# Fitting a minibinder to a coronavirus DPUP domain

A tryptophan, with its broad two-ring side chain, sits on a strand of the DPUP domain of replicase polyprotein 1ab from bat coronavirus HKU5. Leucines and an arginine precede it, giving this stretch of our target both oily and charged groups.

The target sequence: TPEQSFINTVIANGGYHCWHLVTGELIVKGVSYRKLLNWSDQTICYADNKFYVVKGQIALPFDSLEKCRTYLTS

The starting minibinder, 72 residues long: LSEAIRKRLERLVQERDKRGFISFALDAFAQLEKILDSKRSSKAQKRRAERNMEEIQAIADRAERSGVEWRN

Folding the sequences together gives this model.
């Protein structure tokens, strides 16, 4: 799936930020993952009504902003 | 970026309130993302939203460069 391909891309990049420096987009299988905020060693991004927290080789999906916020502030 | 939002974010950095900063910044980004996704938004409104996102990120970047020690 596009989401699985995105997660695999994060793993393959080993903690390097792969987002386009000018557009803030990472396109994987035709889906644009838009960077919202870099925070310390984490990148928060958005695609297809889902939010992702990317840290190192891990990308955690959240199906709402509220769940993502709860995770980041716990 | 409105002065109220900028002052609030800068105050949260000054208070070293990590959780407050993240929460407020994400709320702001959610509103700006709605503008970018809307077919009703003009080109100028979208460009302004992008600049606002860049300003919020700049505040976050400056805090990290300064070595802020978050209290939470």
């Amino acid at each position: 799936t596009p989401e699985q391909s995105f997660i695999n891309t994060v793993i393959a990049n080993g903690g390097y930020h792969c987002w386009h420096l000018v557009t803030g987009e990472l396109i994987v299988k035709g889906v644009s993952y838009r960077k919202l905020l870099n925070w310390s060693d984490q990148t928060i991004c958005y695609a297809d009504n889902k939010f992702y927290v990317v840290k190192g080789q891990i990308a955690l999906p959240f199906d709402s902003l509220e769940k993502c916020r709860t995770y980041l502030t716990s | 970026l409105s002065e109220a939002i900028r002052k609030r974010l800068e105050r949260l950095v000054q208070e070293r309130d990590k959780r407050g900063f993240i929460s407020f910044a994400l709320d702001a980004f959610a509103q700006l993302e709605k503008i970018l996704d809307s077919k009703r938004s003009s080109k100028a409104q979208k460009r302004r939203a992008e600049r606002n996102m860049e300003e919020i990120q700049a505040i976050a970047d400056r805090a990290e460069r300064s070595g802020v020690e978050w209290r939470n």

All structures and effects on binding here are computed predictions, not measurements. Each mutant is made from the baseline, the best design up to that point.

## The binder's second and third helices

R19Y, in the binder's second helix, makes little difference in silico. It trades a positive charge for an aromatic ring, but the model cannot reliably place either version on the target. The starting design remains the baseline.

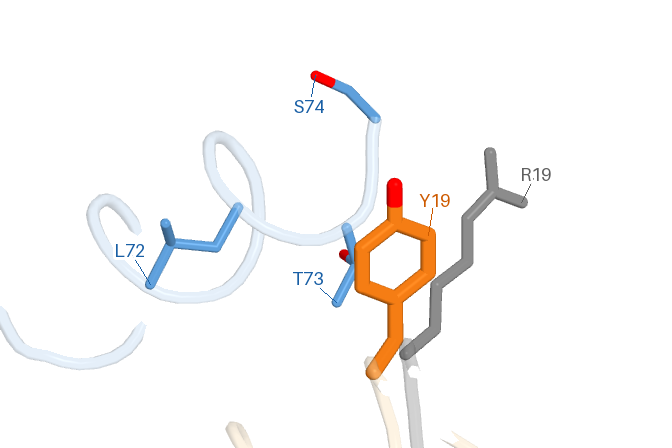
R19Y, with the old side chain in gray, the new one in orange, and target Leu72, Thr73 and Ser74 in blue. Throughout, dashed lines are the polar contacts of just the one model drawn; the description keeps to bonds found in a majority of the models.

I22A/D37K/W70I is predicted to be harmful and is dropped. It trims one side chain and reverses a charge in the second helix, and replaces a loop tryptophan. The binder's placement is still uncertain, so contacts cannot explain the decline.

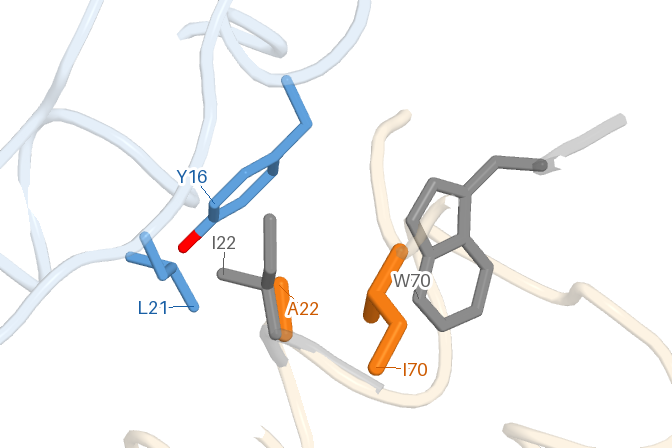
I22A and W70I with target Tyr16 and Leu21, the old binder overlaid on the new pose.

D27E/M53Y/E54R is more likely to bind, by the model, and becomes the baseline. A defined interface now appears. On the second helix, Glu27 rests against target Leu65. On the third, Tyr53 lies against target Arg34 and Leu36, while Arg54 grazes target Val22. A tyrosine ring plausibly suits the hydrocarbon parts of arginine and leucine, but the credit belongs to the swaps as a group.

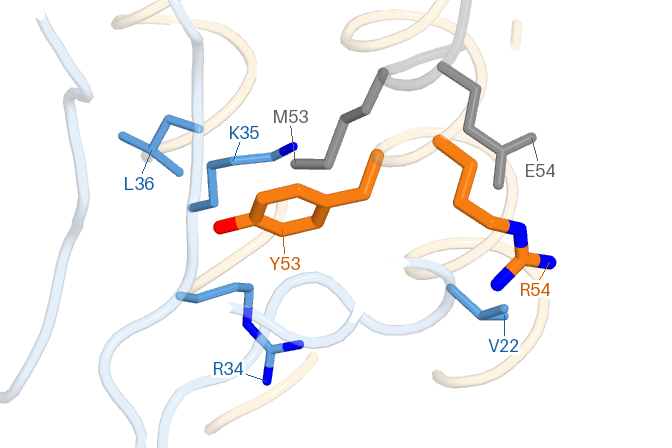
M53Y and E54R with target Val22, Arg34, Lys35 and Leu36.

## Around target Arg34 and Arg69

K18L/E33Q/Y53M underperforms in silico and is set aside. In the second helix, Leu18 keeps lysine's contact with target Trp39 and adds target Thr73. Binder Gln33 offers target Arg34 a hydrogen bond where glutamate made a salt bridge. Binder Met53 still touches that arginine but loses target Leu36. Poorer coverage of this strand may matter, though no swap is isolated.

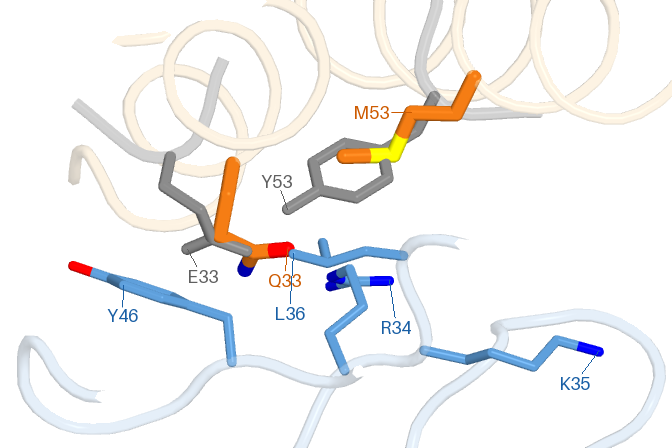
E33Q and Y53M with target Arg34, Leu36 and Tyr46.

R19A/E33V is predicted to stabilize the complex, and both swaps carry forward. Binder Arg19 hydrogen-bonds to the backbone of target Thr73, whereas alanine only brushes that residue and target Arg69. Binder Val33 gives up the salt bridge and nestles against target Arg34 and Tyr46. Binder Ile22, Ala30 and Leu36 gain contacts too, so closer packing may outweigh the lost polar bonds.

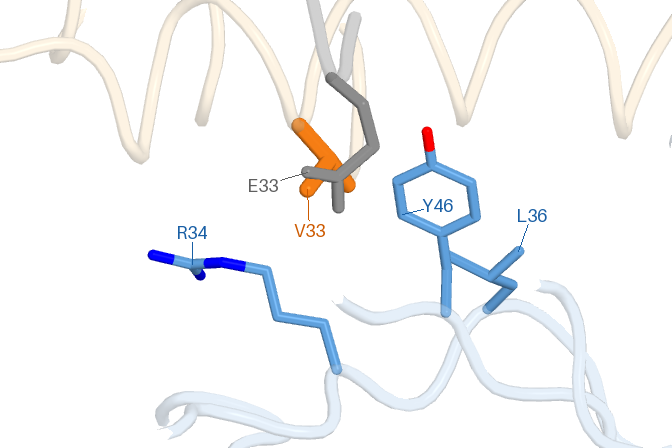
E33V with target Arg34, Leu36 and Tyr46.

With S23T/K34E/G67K, the design is far less likely to bind, by the model, so the baseline stands. In the second helix, Ser23's hydrogen bond to target Arg69 becomes simple packing with threonine, and Glu34 loses lysine's light touch on target Tyr46 and Asn49. Loop position 67 has no lasting contact either way. The whole binder shifts, moving its Phe21 from target Trp39 to target Leu37, but which swap drives this is unclear.

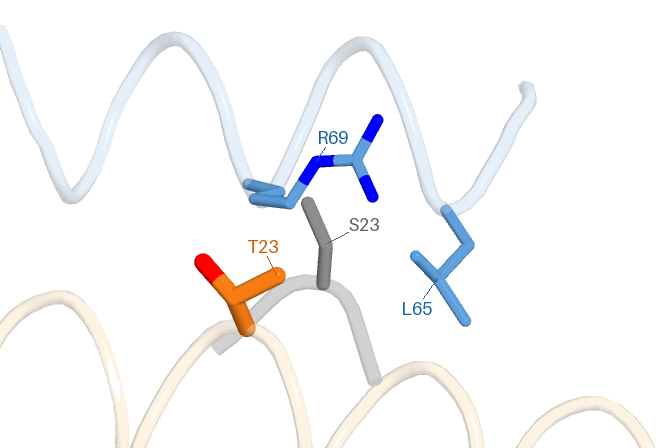
S23T with target Leu65 and Arg69.

## Target Trp39 and its neighbors

E15G/I22L/E64L outperforms the baseline in silico and replaces it. Binder Leu22 keeps isoleucine's contacts with target Trp39 and Leu72 while leaving target Arg69. In the third helix, Leu64 skims target Asn38, where glutamate had no regular partner. Position 15, in the first helix, stays off the interface.

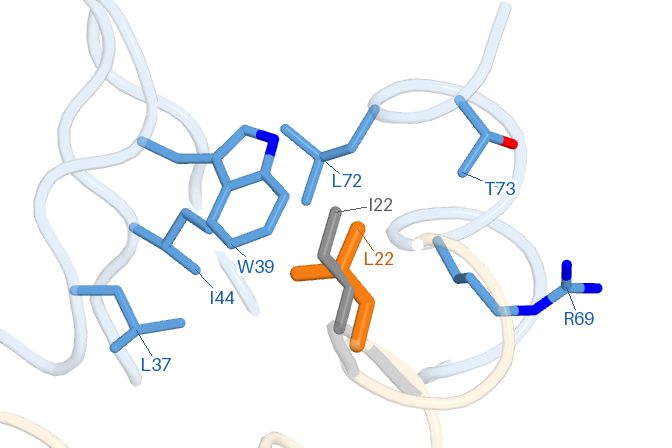
I22L with target Trp39, Arg69 and Leu72.

The lone reversal L22I is predicted to destabilize the complex greatly, so leucine stays. Binder Ile22 again reaches target Arg69 as well as Trp39 and Leu72, while binder Tyr53 loses target Leu36. Here position 22 is isolated, and the two side chains differ only in shape. Isoleucine branches nearer the backbone, which may seat the helix less well despite the added contact.

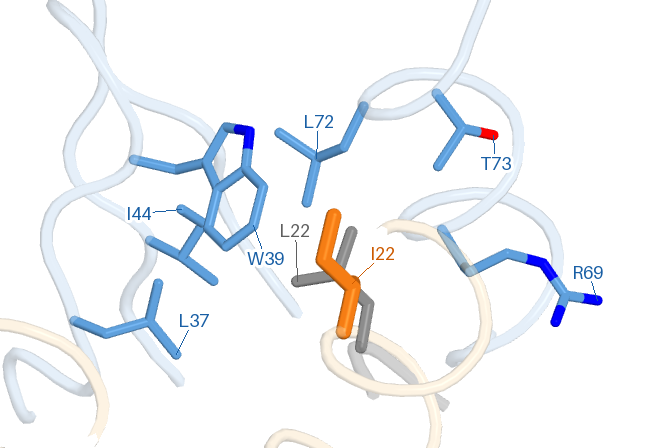
L22I with target Trp39, Arg69 and Leu72.

Q14R/F29S is predicted to be harmless, but brings no gain and is not kept. Position 14, in the first helix, engages nothing on the target before or after. In the second helix, Phe29 covers target Leu36 and Leu37; serine retains only the former and hydrogen-bonds to its backbone. Binder Leu26 picks up target Leu37, perhaps compensating for the missing ring.

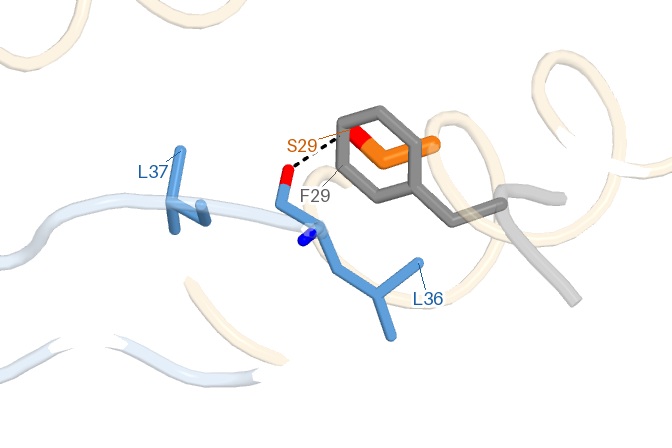
F29S with target Leu36 and Leu37.

The model predicts L1S/K18R/A30V to be helpful, making it the new baseline. Binder Arg18 lies against target Trp39 and Thr73 as lysine did, and adds a hydrogen bond to that threonine's backbone. In the second helix, Val30 extends alanine's contact with target Tyr46 to target Phe51. Either could contribute, while the binder's first residue remains uninvolved in the interface.

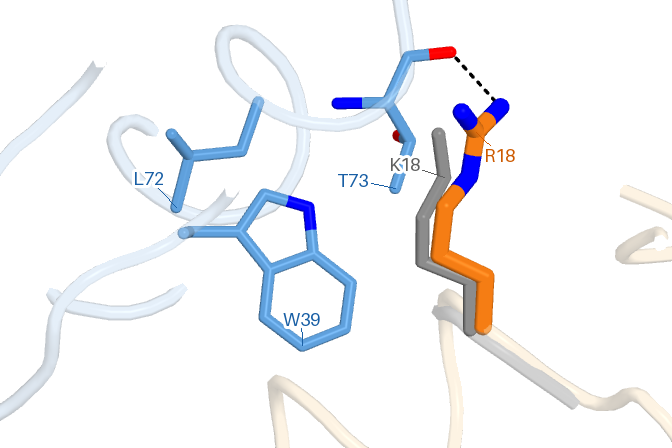
K18R with target Trp39, Leu72 and Thr73.

R18K/L22I/V33E underperforms by a wide margin in silico and is discarded. The binder moves, and its Glu33 lands on target Phe6, Cys18, Trp19 and His20, leaving valine's partners behind. Binder Lys18 bonds to the target backbone at Leu72 instead of Thr73. Binder Ile22 regains target Arg69, which loses its hydrogen bond to binder Ser23. Since L22I is costly alone, the other swaps' share is unknown.

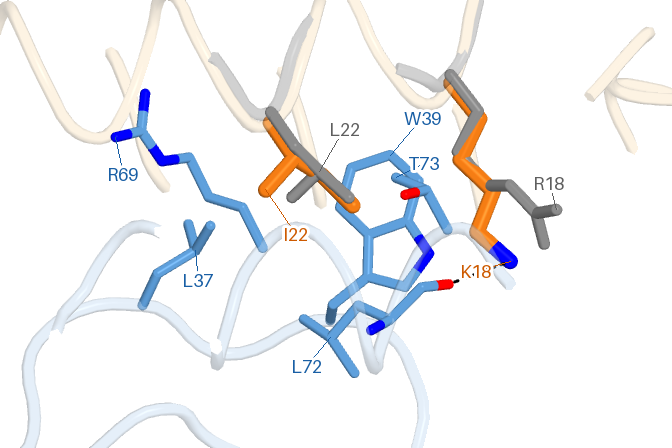
L22I and R18K with target Trp39, Arg69, Leu72 and Thr73, the old binder overlaid on the new pose.

## Along the target strand from Arg34 to Asn38

R18L/S23T/Y53K comes out about level in silico, leaving the baseline unchanged. Binder Leu18 keeps arginine's packing without its hydrogen bond. Binder Thr23 preserves the bond to target Arg69 this time, so threonine is not always disruptive. Binder Lys53 retains tyrosine's bond to the backbone of target Lys35, but loses the ring's packing and puts positive charge near target Arg34. New contacts between binder Gln57 and target Asn38 may offset that.

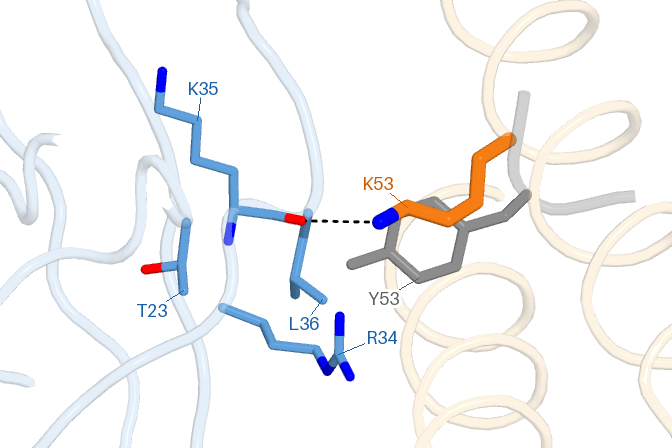
Y53K with target Arg34, Lys35 and Leu36.

V33Q is about as likely to bind as the baseline, by the model, and valine is retained. Glutamine exchanges packing against target Arg34 and Tyr46 for a hydrogen bond to the arginine. That arginine also gains binder Tyr53 as a partner and loses its salt bridge to binder Asp37, apparently an even trade.

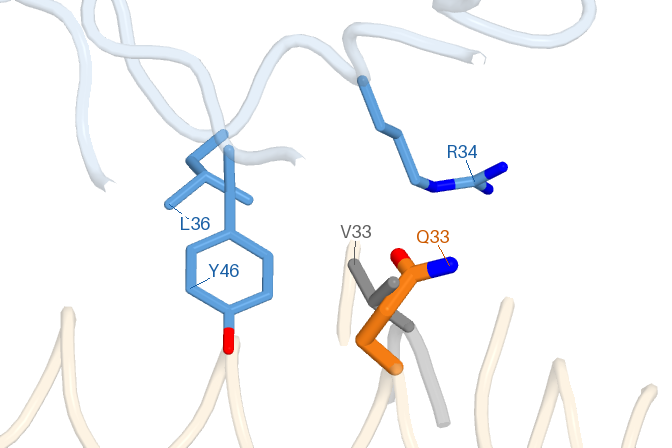
V33Q with target Arg34, Leu36 and Tyr46.

D37E, in the second helix, is predicted to be slightly helpful and is kept. Both acids form a salt bridge with target Arg34, but aspartate also sits close to the negative charge of target Glu25. Glutamate's extra carbon probably lets it hold the bridge while easing that repulsion.

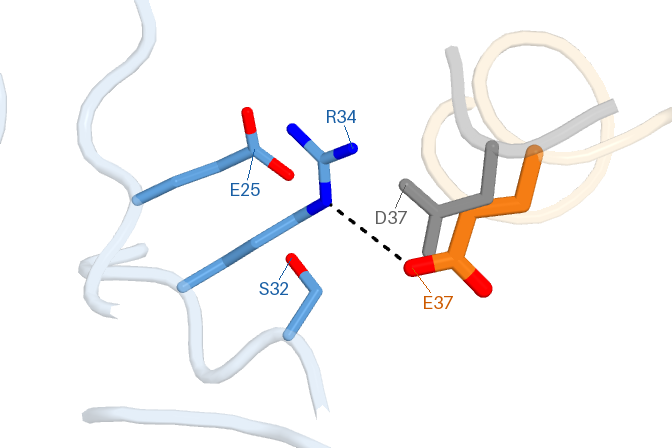
D37E with target Glu25, Ser32 and Arg34.

F29I/R54T/Q57F is predicted to be very harmful and is not adopted. In the baseline, binder Phe29 covers target Leu36 and Leu37, while the third helix's Arg54 and Gln57 hydrogen-bond to the target backbone at Val22 and Leu36. The mutant has no reliable placement at all. Phenylalanine cannot make glutamine's bond and threonine lacks arginine's reach, so lost backbone anchors are a plausible cause.

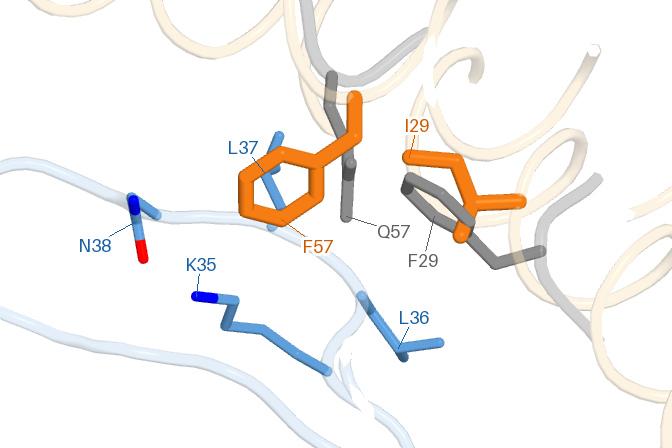
Q57F and F29I with target Lys35, Leu36, Leu37 and Asn38.

## The interface as a whole

The best design is the baseline reached with D37E. It carries L1S/E15G/K18R/R19A/I22L/D27E/A30V/E33V/D37E/M53Y/E54R/E64L and far outperforms the start in silico, with a confidently modelled interface.

Its sequence: SSEAIRKRLERLVQGRDRAGFLSFALEAFVQLVKILESKRSSKAQKRRAERNYREIQAIADRALRSGVEWRN

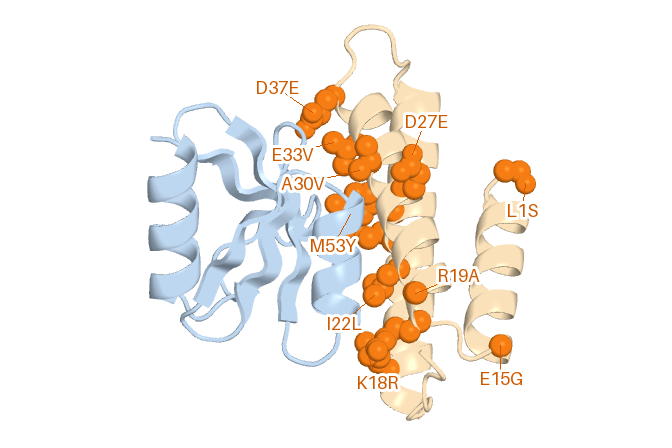
The final complex, with the target in pale blue, the binder in pale orange and side chains that differ from the start as orange spheres.

The predictions favor a binder that surrounds target Trp39 with large side chains, here Arg18, Phe21, Leu22, Leu64 and Trp70. The clearest preference is leucine at binder position 22. Further along, the binder's hydrophobic Leu26 and Val30 cover the target's Tyr46, Phe51 and Leu65.

The favored polar partners are a small hydroxyl at binder position 23 for target Arg69 and, narrowly, glutamate at 37 for target Arg34. Binder Tyr53, Arg54 and Gln57 supply long side chains that hydrogen-bond to the target backbone. Binder position 33 accepts valine or glutamine, and Leu18, Ser29 and Lys53 are tolerated in the combinations tried.

The predictions argue against isoleucine at binder position 22, against crowding target Glu25 with negative charge, and against replacing binder Phe29, Arg54 and Gln57 together.